The target was the endolytic transglycosylase MltG from an unclassified Clostridium.

Target sequence: DMMIKNFETVLKDVENKKNRTLNTSDIDRVITMASIVEKEAEKDEERGKVAAVFYNRLNKGMKLQSCATVLYTLGVHKDKLYDKDLAAPGPYNTYIVKALPAGPICSPGRKSIEAAIDPPTTKDIYFVSKNDGTHFFTDSYTEFEKVKKQYQGQ

Starting binder: DEEEIERIRDEYLRRMEEFFREGSAELEAEGLEEKKKEFKELFELRFERLRSIHIPEQFEHIFFNLAFLFIILARR

In silico complex, binder last:
């Protein structure tokens, strides 16, 4: 179908550029990452940076801590998640598992797949919503906390 | 209710096993032993994960994820 065809097209382009063939396990991880990017990024322009943050976290042994994976674990749509929600058990909850979730949490679009396959190189490991559909990205915890307070009313 | 969720889970587990057997037979018939081993690993992980979740919509998502990966694996 169209989703498989689009994925194969993007995958072949990346494989040709890298002179490598991704194995099925890598493809599984890319689709799973793309599904998180799909839910976390609102603007196409930021999908690459969001993907890069999550990959950087994995490389550093950090939990992804994606609220979208908590909502998926709970099976509900909530405005606000509390500590009890974040502790919900399950193989999809990235506040619990130190890895990608057990599988995709949605059907990712083309732009999210592209971002997951070929993310930009950054050192960023944090992002915080600016409440206008965009995010602030940084590798500094101090800067992250300062901007988070600025935009989320601490 | 919990009893209904278990019934639905068992149905998807059975469908997943059937899909695995059919896909494995197809790969074996084409002499694609390495792909057959990869498919088995994909299947076993999803089978185990399906037993640990409790939201019926996710049963379907895990099944379709396996089917999607099989199609990609078989076409490569």
């Amino acid at each position: 179908d169209m989703m498989i065809k689009n994925f194969e097209t993007v995958l072949k382009d990346v494989e040709n550029k890298k002179n490598r063939t991704l194995n099925t396990s890598d493809i599984d991880r890319v689709i799973t990452m793309a599904s998180i990017v799909e839910k976390e990024a609102e603007k196409d322009e930021e999908r690459g940076k969001v993907a890069a943050v999550f990959y950087n976290r994995l490389n550093k042994g950090m939990k992804l801590q994606s609220c979208a994976t908590v909502l998926y674990t709970l099976g509900v749509h909530k405005d606000k998640l509390y500590d009890k929600d974040l502790a919900a058990p399950g193989p999809y909850n990235t506040y619990i598992v130190k890895a990608l979730p057990a599988g995709p949490i949605c059907s990712p679009g083309r732009k999210s797949i592209e971002a997951a396959i070929d993310p930009p190189t950054t050192k960023d490991i944090y992002f915080v919503s600016k409440n206008d559909g965009t995010h602030f990205f940084t590798d500094s915890y101090t800067e992250f906390e300062k901007v988070k307070k600025q935009y989320q009313g601490q | 209710d919990e009893e209904e969720i278990e019934r639905i889970r068992d149905e998807y587990l059975r469908r997943m096993e059937e899909f695995f057997r059919e896909g494995s037979a197809e790969l074996e018939a084409e002499g694609l032993e390495e792909k057959k081993k990869e498919f088995k690993e994909l299947f076993e992980l999803r089978f185990e994960r399906l037993r640990s979740i409790h939201i019926p919509e996710q049963f379907e998502h895990i099944f379709f994820n396996l089917a999607f990966l099989f199609i990609i694996l078989a076409r490569r």

All structures and binding effects were predicted from computer-generated interfaces, and none was measured.

## Variant 1: I71K

Variant I71K behaved in the predictions as an improved binder and was carried forward. On binder helix 3, I71 had rested against target I4, whereas the lysine only grazed target E8. Binder N65 also lost contact with target P104. A positive charge near E8 may have helped, although so light a contact hardly explained the gain.

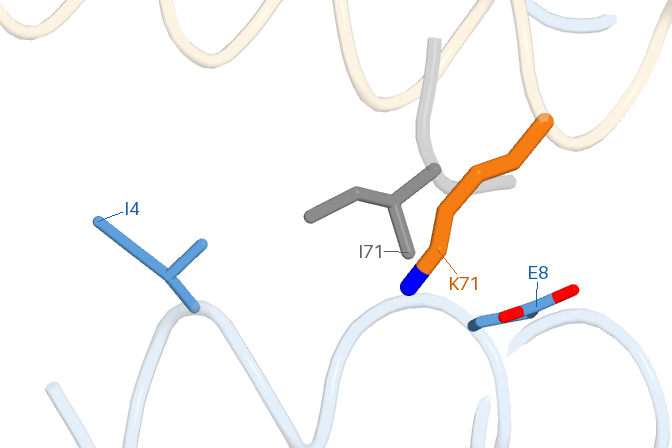
I71K near target I4 and E8, with the old side chain in gray, the new one in orange and target residues in blue. Dashes in these pictures mark polar contacts in a single prediction; only those that persist from model to model count as bonds in the text.

## Variant 2: F68M

The F68M variant, set against the best design so far, was predicted to bind about equally and was not kept. On helix 3, F68 had contacted target F7, and the methionine reached target I4 and I31 as well. This hydrophobic patch appeared to accept either a ring or a flexible nonpolar chain.

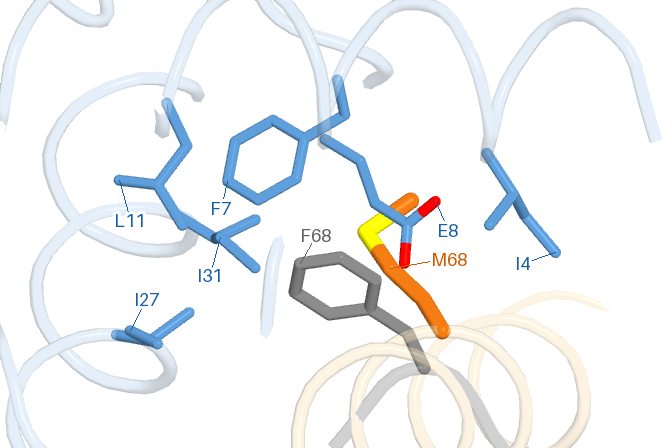
F68M beside target I4, F7 and I31.

## Variant 3: L42T, N65R

Once L42T and N65R were introduced, the predicted interaction weakened sharply, and both were discarded. L42 on helix 2 had packed against target T24, while N65 on helix 3 had lightly touched target D28 and P104. The variant could not be placed reliably on the target, so its contacts offered no explanation.

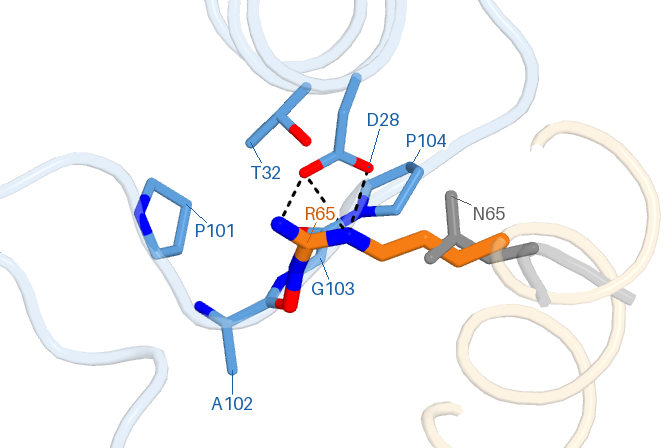
N65R with target D28, T32 and P101 to P104.

## Variant 4: L73H

Variant L73H was modelled as a compromised binder and was dropped. The helix 3 leucine had only brushed target T24, to which the histidine formed a hydrogen bond. However, the binder shifted, separating its R49 from target A102 and its I53 from target P91. The new contacts probably did not repay these losses on the target's loops.

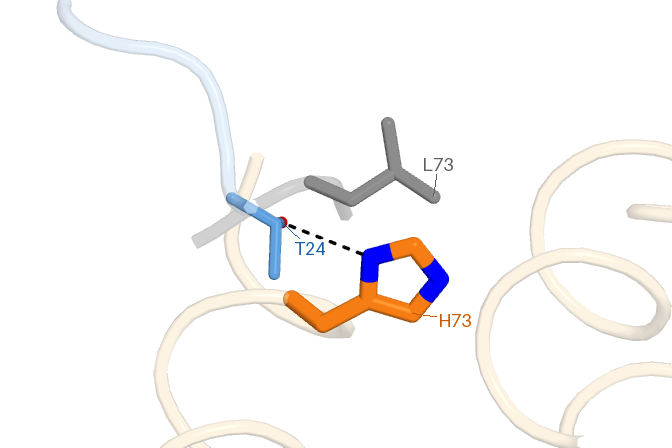
L73H next to target T24.

## Variant 5: Q58M, I62R, R75N

The variant with Q58M, I62R and R75N was a far weaker predicted binder than the best design so far and was rejected. No dependable complex emerged. Among the original helix 3 residues, Q58 had hydrogen-bonded to the backbone of target Y72, I62 had skimmed target Y92, and R75 had formed a salt bridge with target E8. A methionine side chain cannot donate that hydrogen bond, and asparagine lacks the charge for the bridge, so either loss may have contributed.

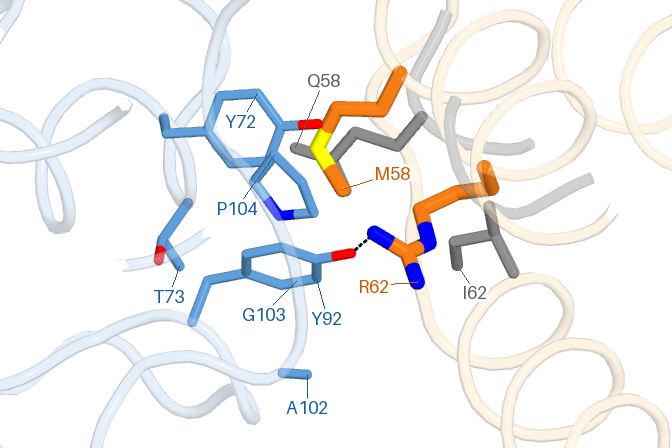
Q58M and I62R near target Y72, Y92 and A102.

## Variant 6: I62M

With I62M in place, the predicted interaction strengthened, and the mutation was retained. The helix 3 isoleucine had scarcely reached target Y92, but methionine packed against it. The longer, unbranched chain probably closed a gap while keeping the site nonpolar.

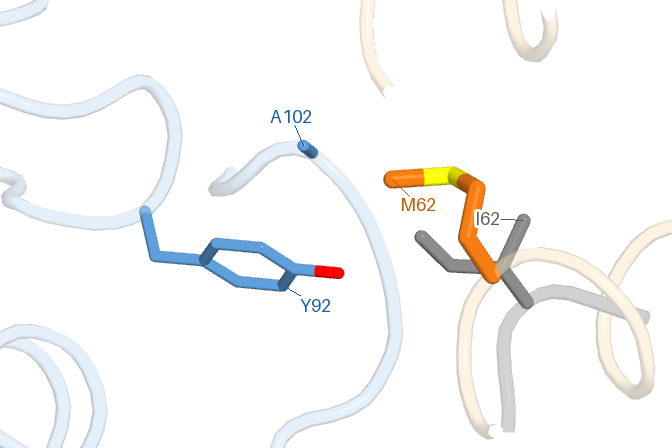
I62M with target Y92 and A102.

## Variant 7: K71M, R76M

Variant K71M/R76M behaved in the predictions as a severely compromised binder and was set aside. M71 made fuller contact with target I4 than the lysine had. At the binder's C terminus, M76 touched target L11, replacing the arginine's salt bridge with target E15 and its packing against target I27. The binder also moved. Removing positive charge beside this acidic target helix was a plausible cause, though neither mutation was tested alone.

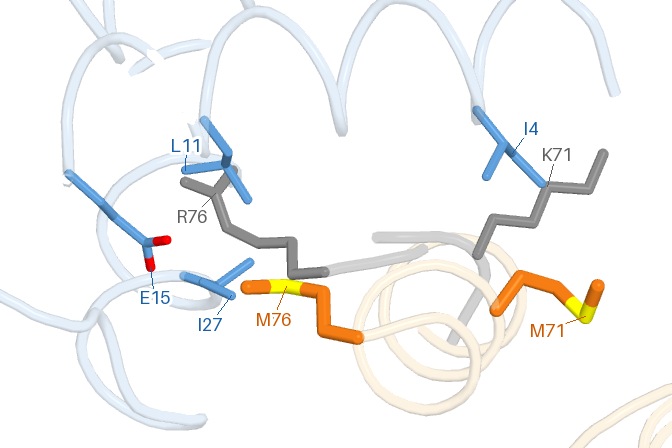
R76M and K71M near target I4, L11, E15 and I27, with the old binder laid onto the new pose.

## Variant 8: R46K, Q58H

The R46K/Q58H variant was computed to bind more strongly than the best design so far and replaced it. K46 on helix 2 preserved the salt bridge with target D28. H58 likewise kept the glutamine's hydrogen bond to the target Y72 backbone and its packing with target Y72 and Y92. Elsewhere, binder E38 gained a hydrogen bond to the target T24 backbone, and binder M62 moved from target Y92 to A102. The benefit may have come from these indirect adjustments and could not be assigned to either mutation.

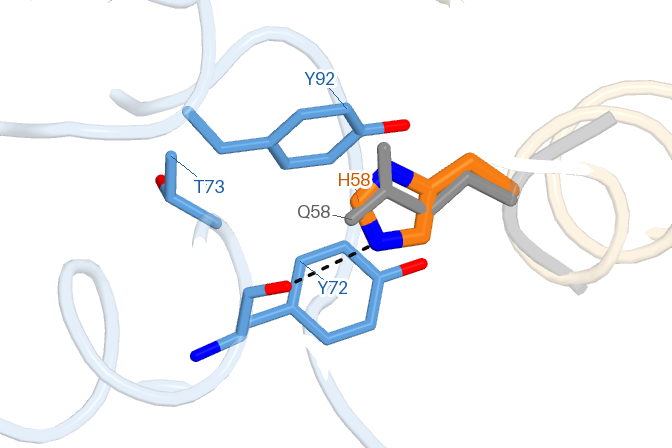
Q58H beside target Y72, T73 and Y92.

## Variant 9: I55R

Once I55R was introduced, the modelled interaction weakened, so the isoleucine stayed. From the loop before helix 3, I55 had loosely touched target Y72 to G75, whereas arginine grazed only T73. Binder E38 and R49 lost their hydrogen bonds to the target backbone at T24 and A102, but others formed, leaving the cause unclear.

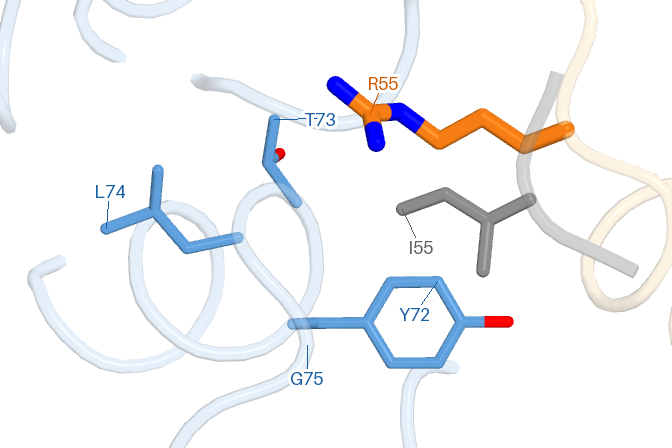
I55R alongside target Y72 to G75.

## Variant 10: S52E, I55R, I72L

Variant S52E/I55R/I72L was predicted to be roughly equivalent to the best design so far and was not adopted. On helix 2, E52 gave up the serine's faint contact with target P91. R55 now hydrogen-bonded to the target T73 backbone, and L72 on helix 3 lay against target F7 and E8 as isoleucine had. The new bond may explain why the penalty of I55R alone did not recur.

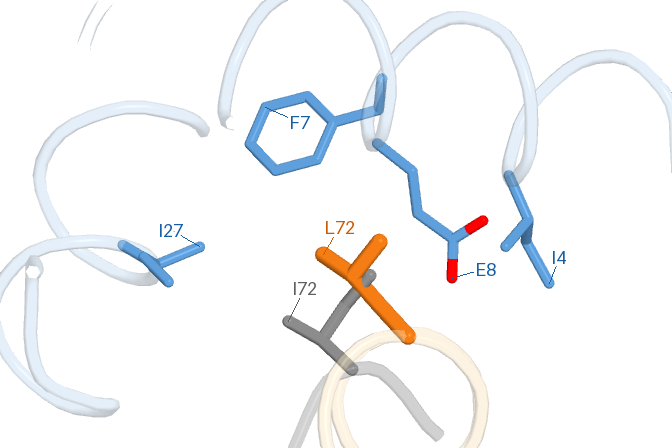
I72L near target I4, F7, E8 and I27.

## Variant 11: L27A, N65Y

The L27A/N65Y variant, compared with the best design so far, was a weaker predicted binder and was discarded. N65 had contacted target P104, and tyrosine added packing with target D28 and I31 and a hydrogen bond to D28. Binder E38, however, lost its hold on target T24. Binder position 27 on helix 1 had no stable target contact before or after, so any harm from alanine may have arisen within the binder's own fold.

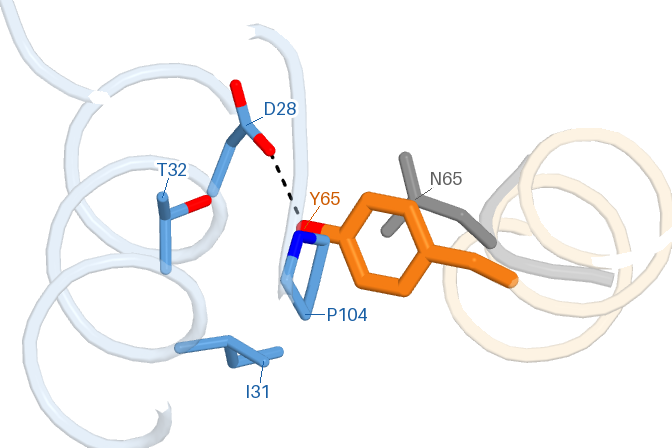
N65Y with target D28, I31, T32 and P104.

## Variant 12: R49K, N65S, I72H

After R49K, N65S and I72H were introduced, the computed interaction weakened greatly, and none was kept. K49 on helix 2 retained the hydrogen bond to the target A102 backbone but not the packing there, and S65 still met target P104. H72 left target F7 and E8 for I27 and the backbone of L22. The binder shifted, and its R76 lost the salt bridge with target E15. A polar ring may have been ill suited to the site beside target F7, although its effect was not isolated.

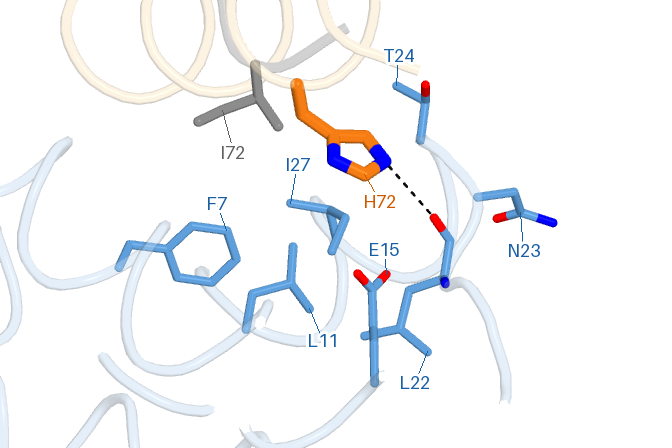
I72H among target F7, E15, L22 and I27.

## Variant 13: D10R, N65Y, F68M

Variant D10R/N65Y/F68M was modelled as an improved binder and became the best design so far. Y65 again hydrogen-bonded to target D28, and now extended its packing beyond target P104 to F7 as well as D28 and I31. M68 kept target I4 and F7 but gave up the phenylalanine's contacts with M3 and I31. Binder position 10 on helix 1 remained outside the interface. Since F68M alone had been neutral and N65Y had fared worse alongside L27A, methionine may have made room for the tyrosine. Keeping binder L27 or adding R10 could also have mattered.

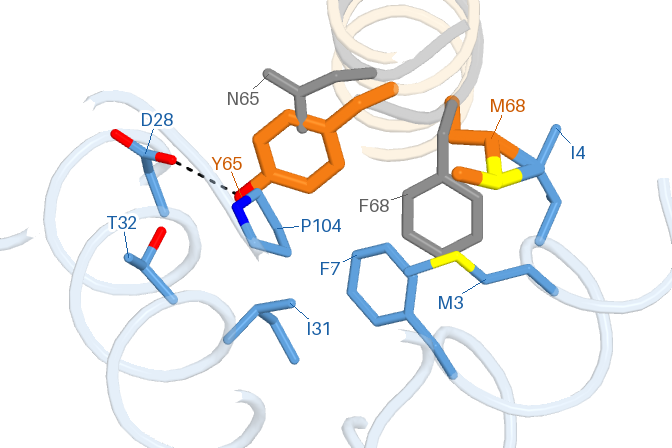
N65Y and F68M near target I4, F7, D28, I31 and P104.

## Variant 14: I55S, Y65L

The I55S/Y65L variant was expected to bind far more weakly than the best design so far and was rejected. S55 lost a marginal contact with target T73. L65 still reached target D28, I31 and P104, but lacked the tyrosine's hydrogen bond and its contact with target F7. The binder shifted, and its E38 and R49 lost hydrogen bonds to the target backbone. This suggested a role for the tyrosine's length and hydroxyl, though I55S may have shared responsibility.

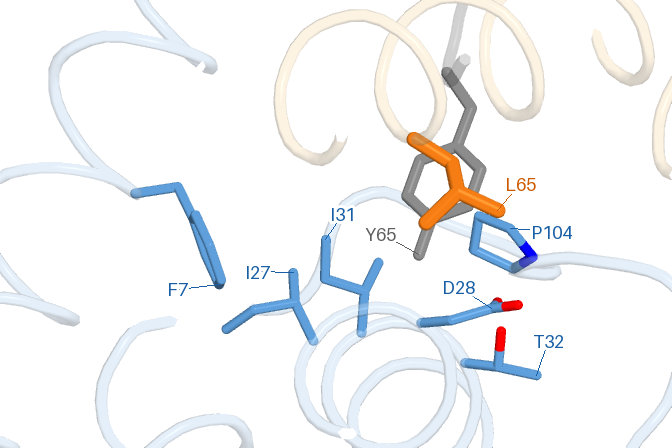
Y65L with target F7, D28, I31 and P104.

## Variant 15: E48D, S52E

With E48D and S52E on helix 2, the predicted interaction persisted essentially unaltered, and neither was retained. Neither acid at binder position 48 engaged the target steadily. E52 packed against target P91, which serine had only brushed, while binder I53 lost that contact. One contact apparently substituted for another.

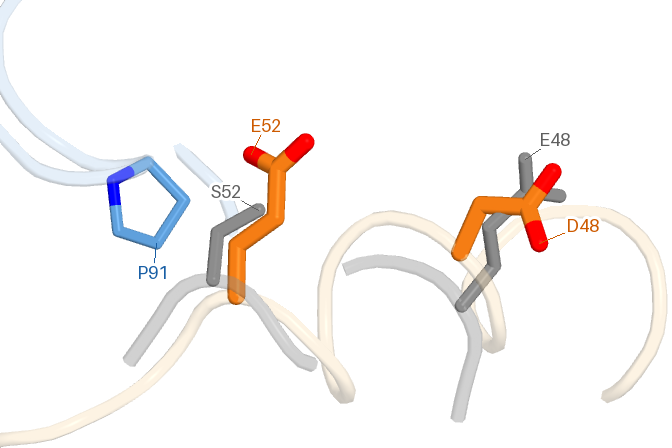
S52E and E48D with target P91.

## Variant 16: H54P, H58Q, I72L

Variant H54P/H58Q/I72L behaved as a compromised binder in the predictions and was dropped. In the binder loop, H54 had rested on target P89, which proline barely reached. Q58 hydrogen-bonded to the target backbone at T73 as well as Y72 but lost the histidine's packing on T73, while L72 preserved the isoleucine's contacts. Proline's backbone constraint or the loss of the H58 ring may have been responsible.

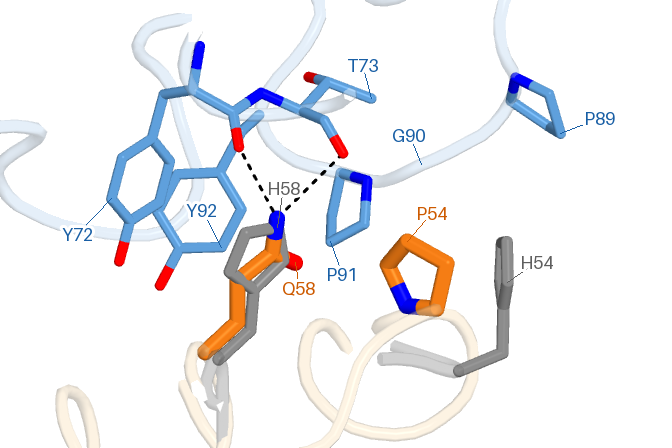
H58Q and H54P near target Y72, T73, P89 and Y92.

## Variant 17: H54T

The H54T variant, set against the best design so far, was a roughly equivalent predicted binder and was not carried forward. Threonine made only a glancing contact with target P89, and binder H61 no longer packed against target Y72. Close packing by H54 therefore seemed dispensable, and its loss was unlikely to explain the previous variant by itself.

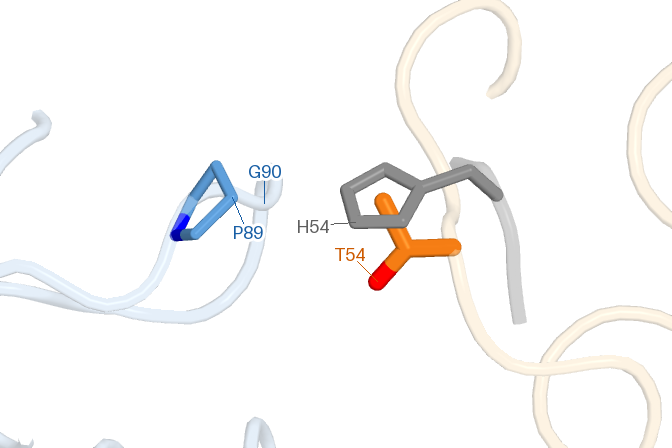
H54T beside target P89 and G90.

## Variant 18: L42N, R49V, L69K

Once L42N, R49V and L69K were introduced, the modelled interaction weakened severely, and all were discarded. N42 lost the leucine's contact with target T24. V49 lost the arginine's packing on target A102 and its hydrogen bonds to the target backbone at P91 and L100. On helix 3, K69 stayed against target I27 and formed a salt bridge with target D28, but binder K46 lost its own. The likely cost was the loosening of helix 2 from the target.

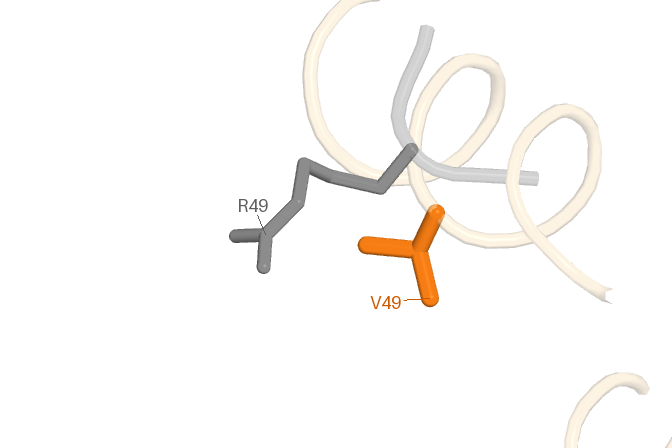
R49V, with the old binder laid onto the new pose and no target residue close enough to be drawn.

## Final design

Variant 13 was the best overall and was predicted to bind far better than the starting binder, with a confidently modelled interface. It carried D10R, R46K, Q58H, I62M, N65Y, F68M and I71K.

Final sequence: DEEEIERIRREYLRRMEEFFREGSAELEAEGLEEKKKEFKELFELKFERLRSIHIPEHFEHMFFYLAMLFKILARR

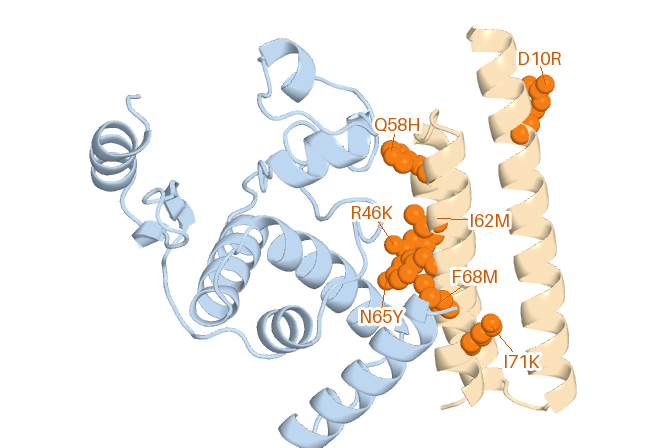
The final complex, with the target in pale blue, the binder in pale orange and the mutated side chains as orange spheres.

## What the predictions favored

Along binder helix 3, the predictions favored nonpolar side chains at 64, 68, 69 and 72 against target I4, F7 and I27, with methionine or phenylalanine serving at 68. Tyrosine at 65, in the company of M68 and R10, combined broad packing with a hydrogen bond to target D28. Methionine was preferred to isoleucine at 62, and a hydrogen-bond donor at 58, histidine in the best design, met the target Y72 backbone. The binder's C-terminal end did best with positive charge, comprising K71 and the salt bridges from R75 and R76 to target E8 and E15.

On helix 2, the favored design held target T24 with E38 and L42, paired K46 with target D28, and used the long side chain of R49 to reach the backbone of the target's loops. Binder positions 48, 52 and 54 tolerated some polar replacements.

Histidine at binder position 73 and arginine at 55 were each disfavored on their own. The largest predicted losses came from combined mutations, which argued against removing the C-terminal charges, shortening L42, R49 or Y65, or putting polar side chains at 62, 69 and 72. A new hydrogen bond or salt bridge often failed to help when established contacts were lost along with it.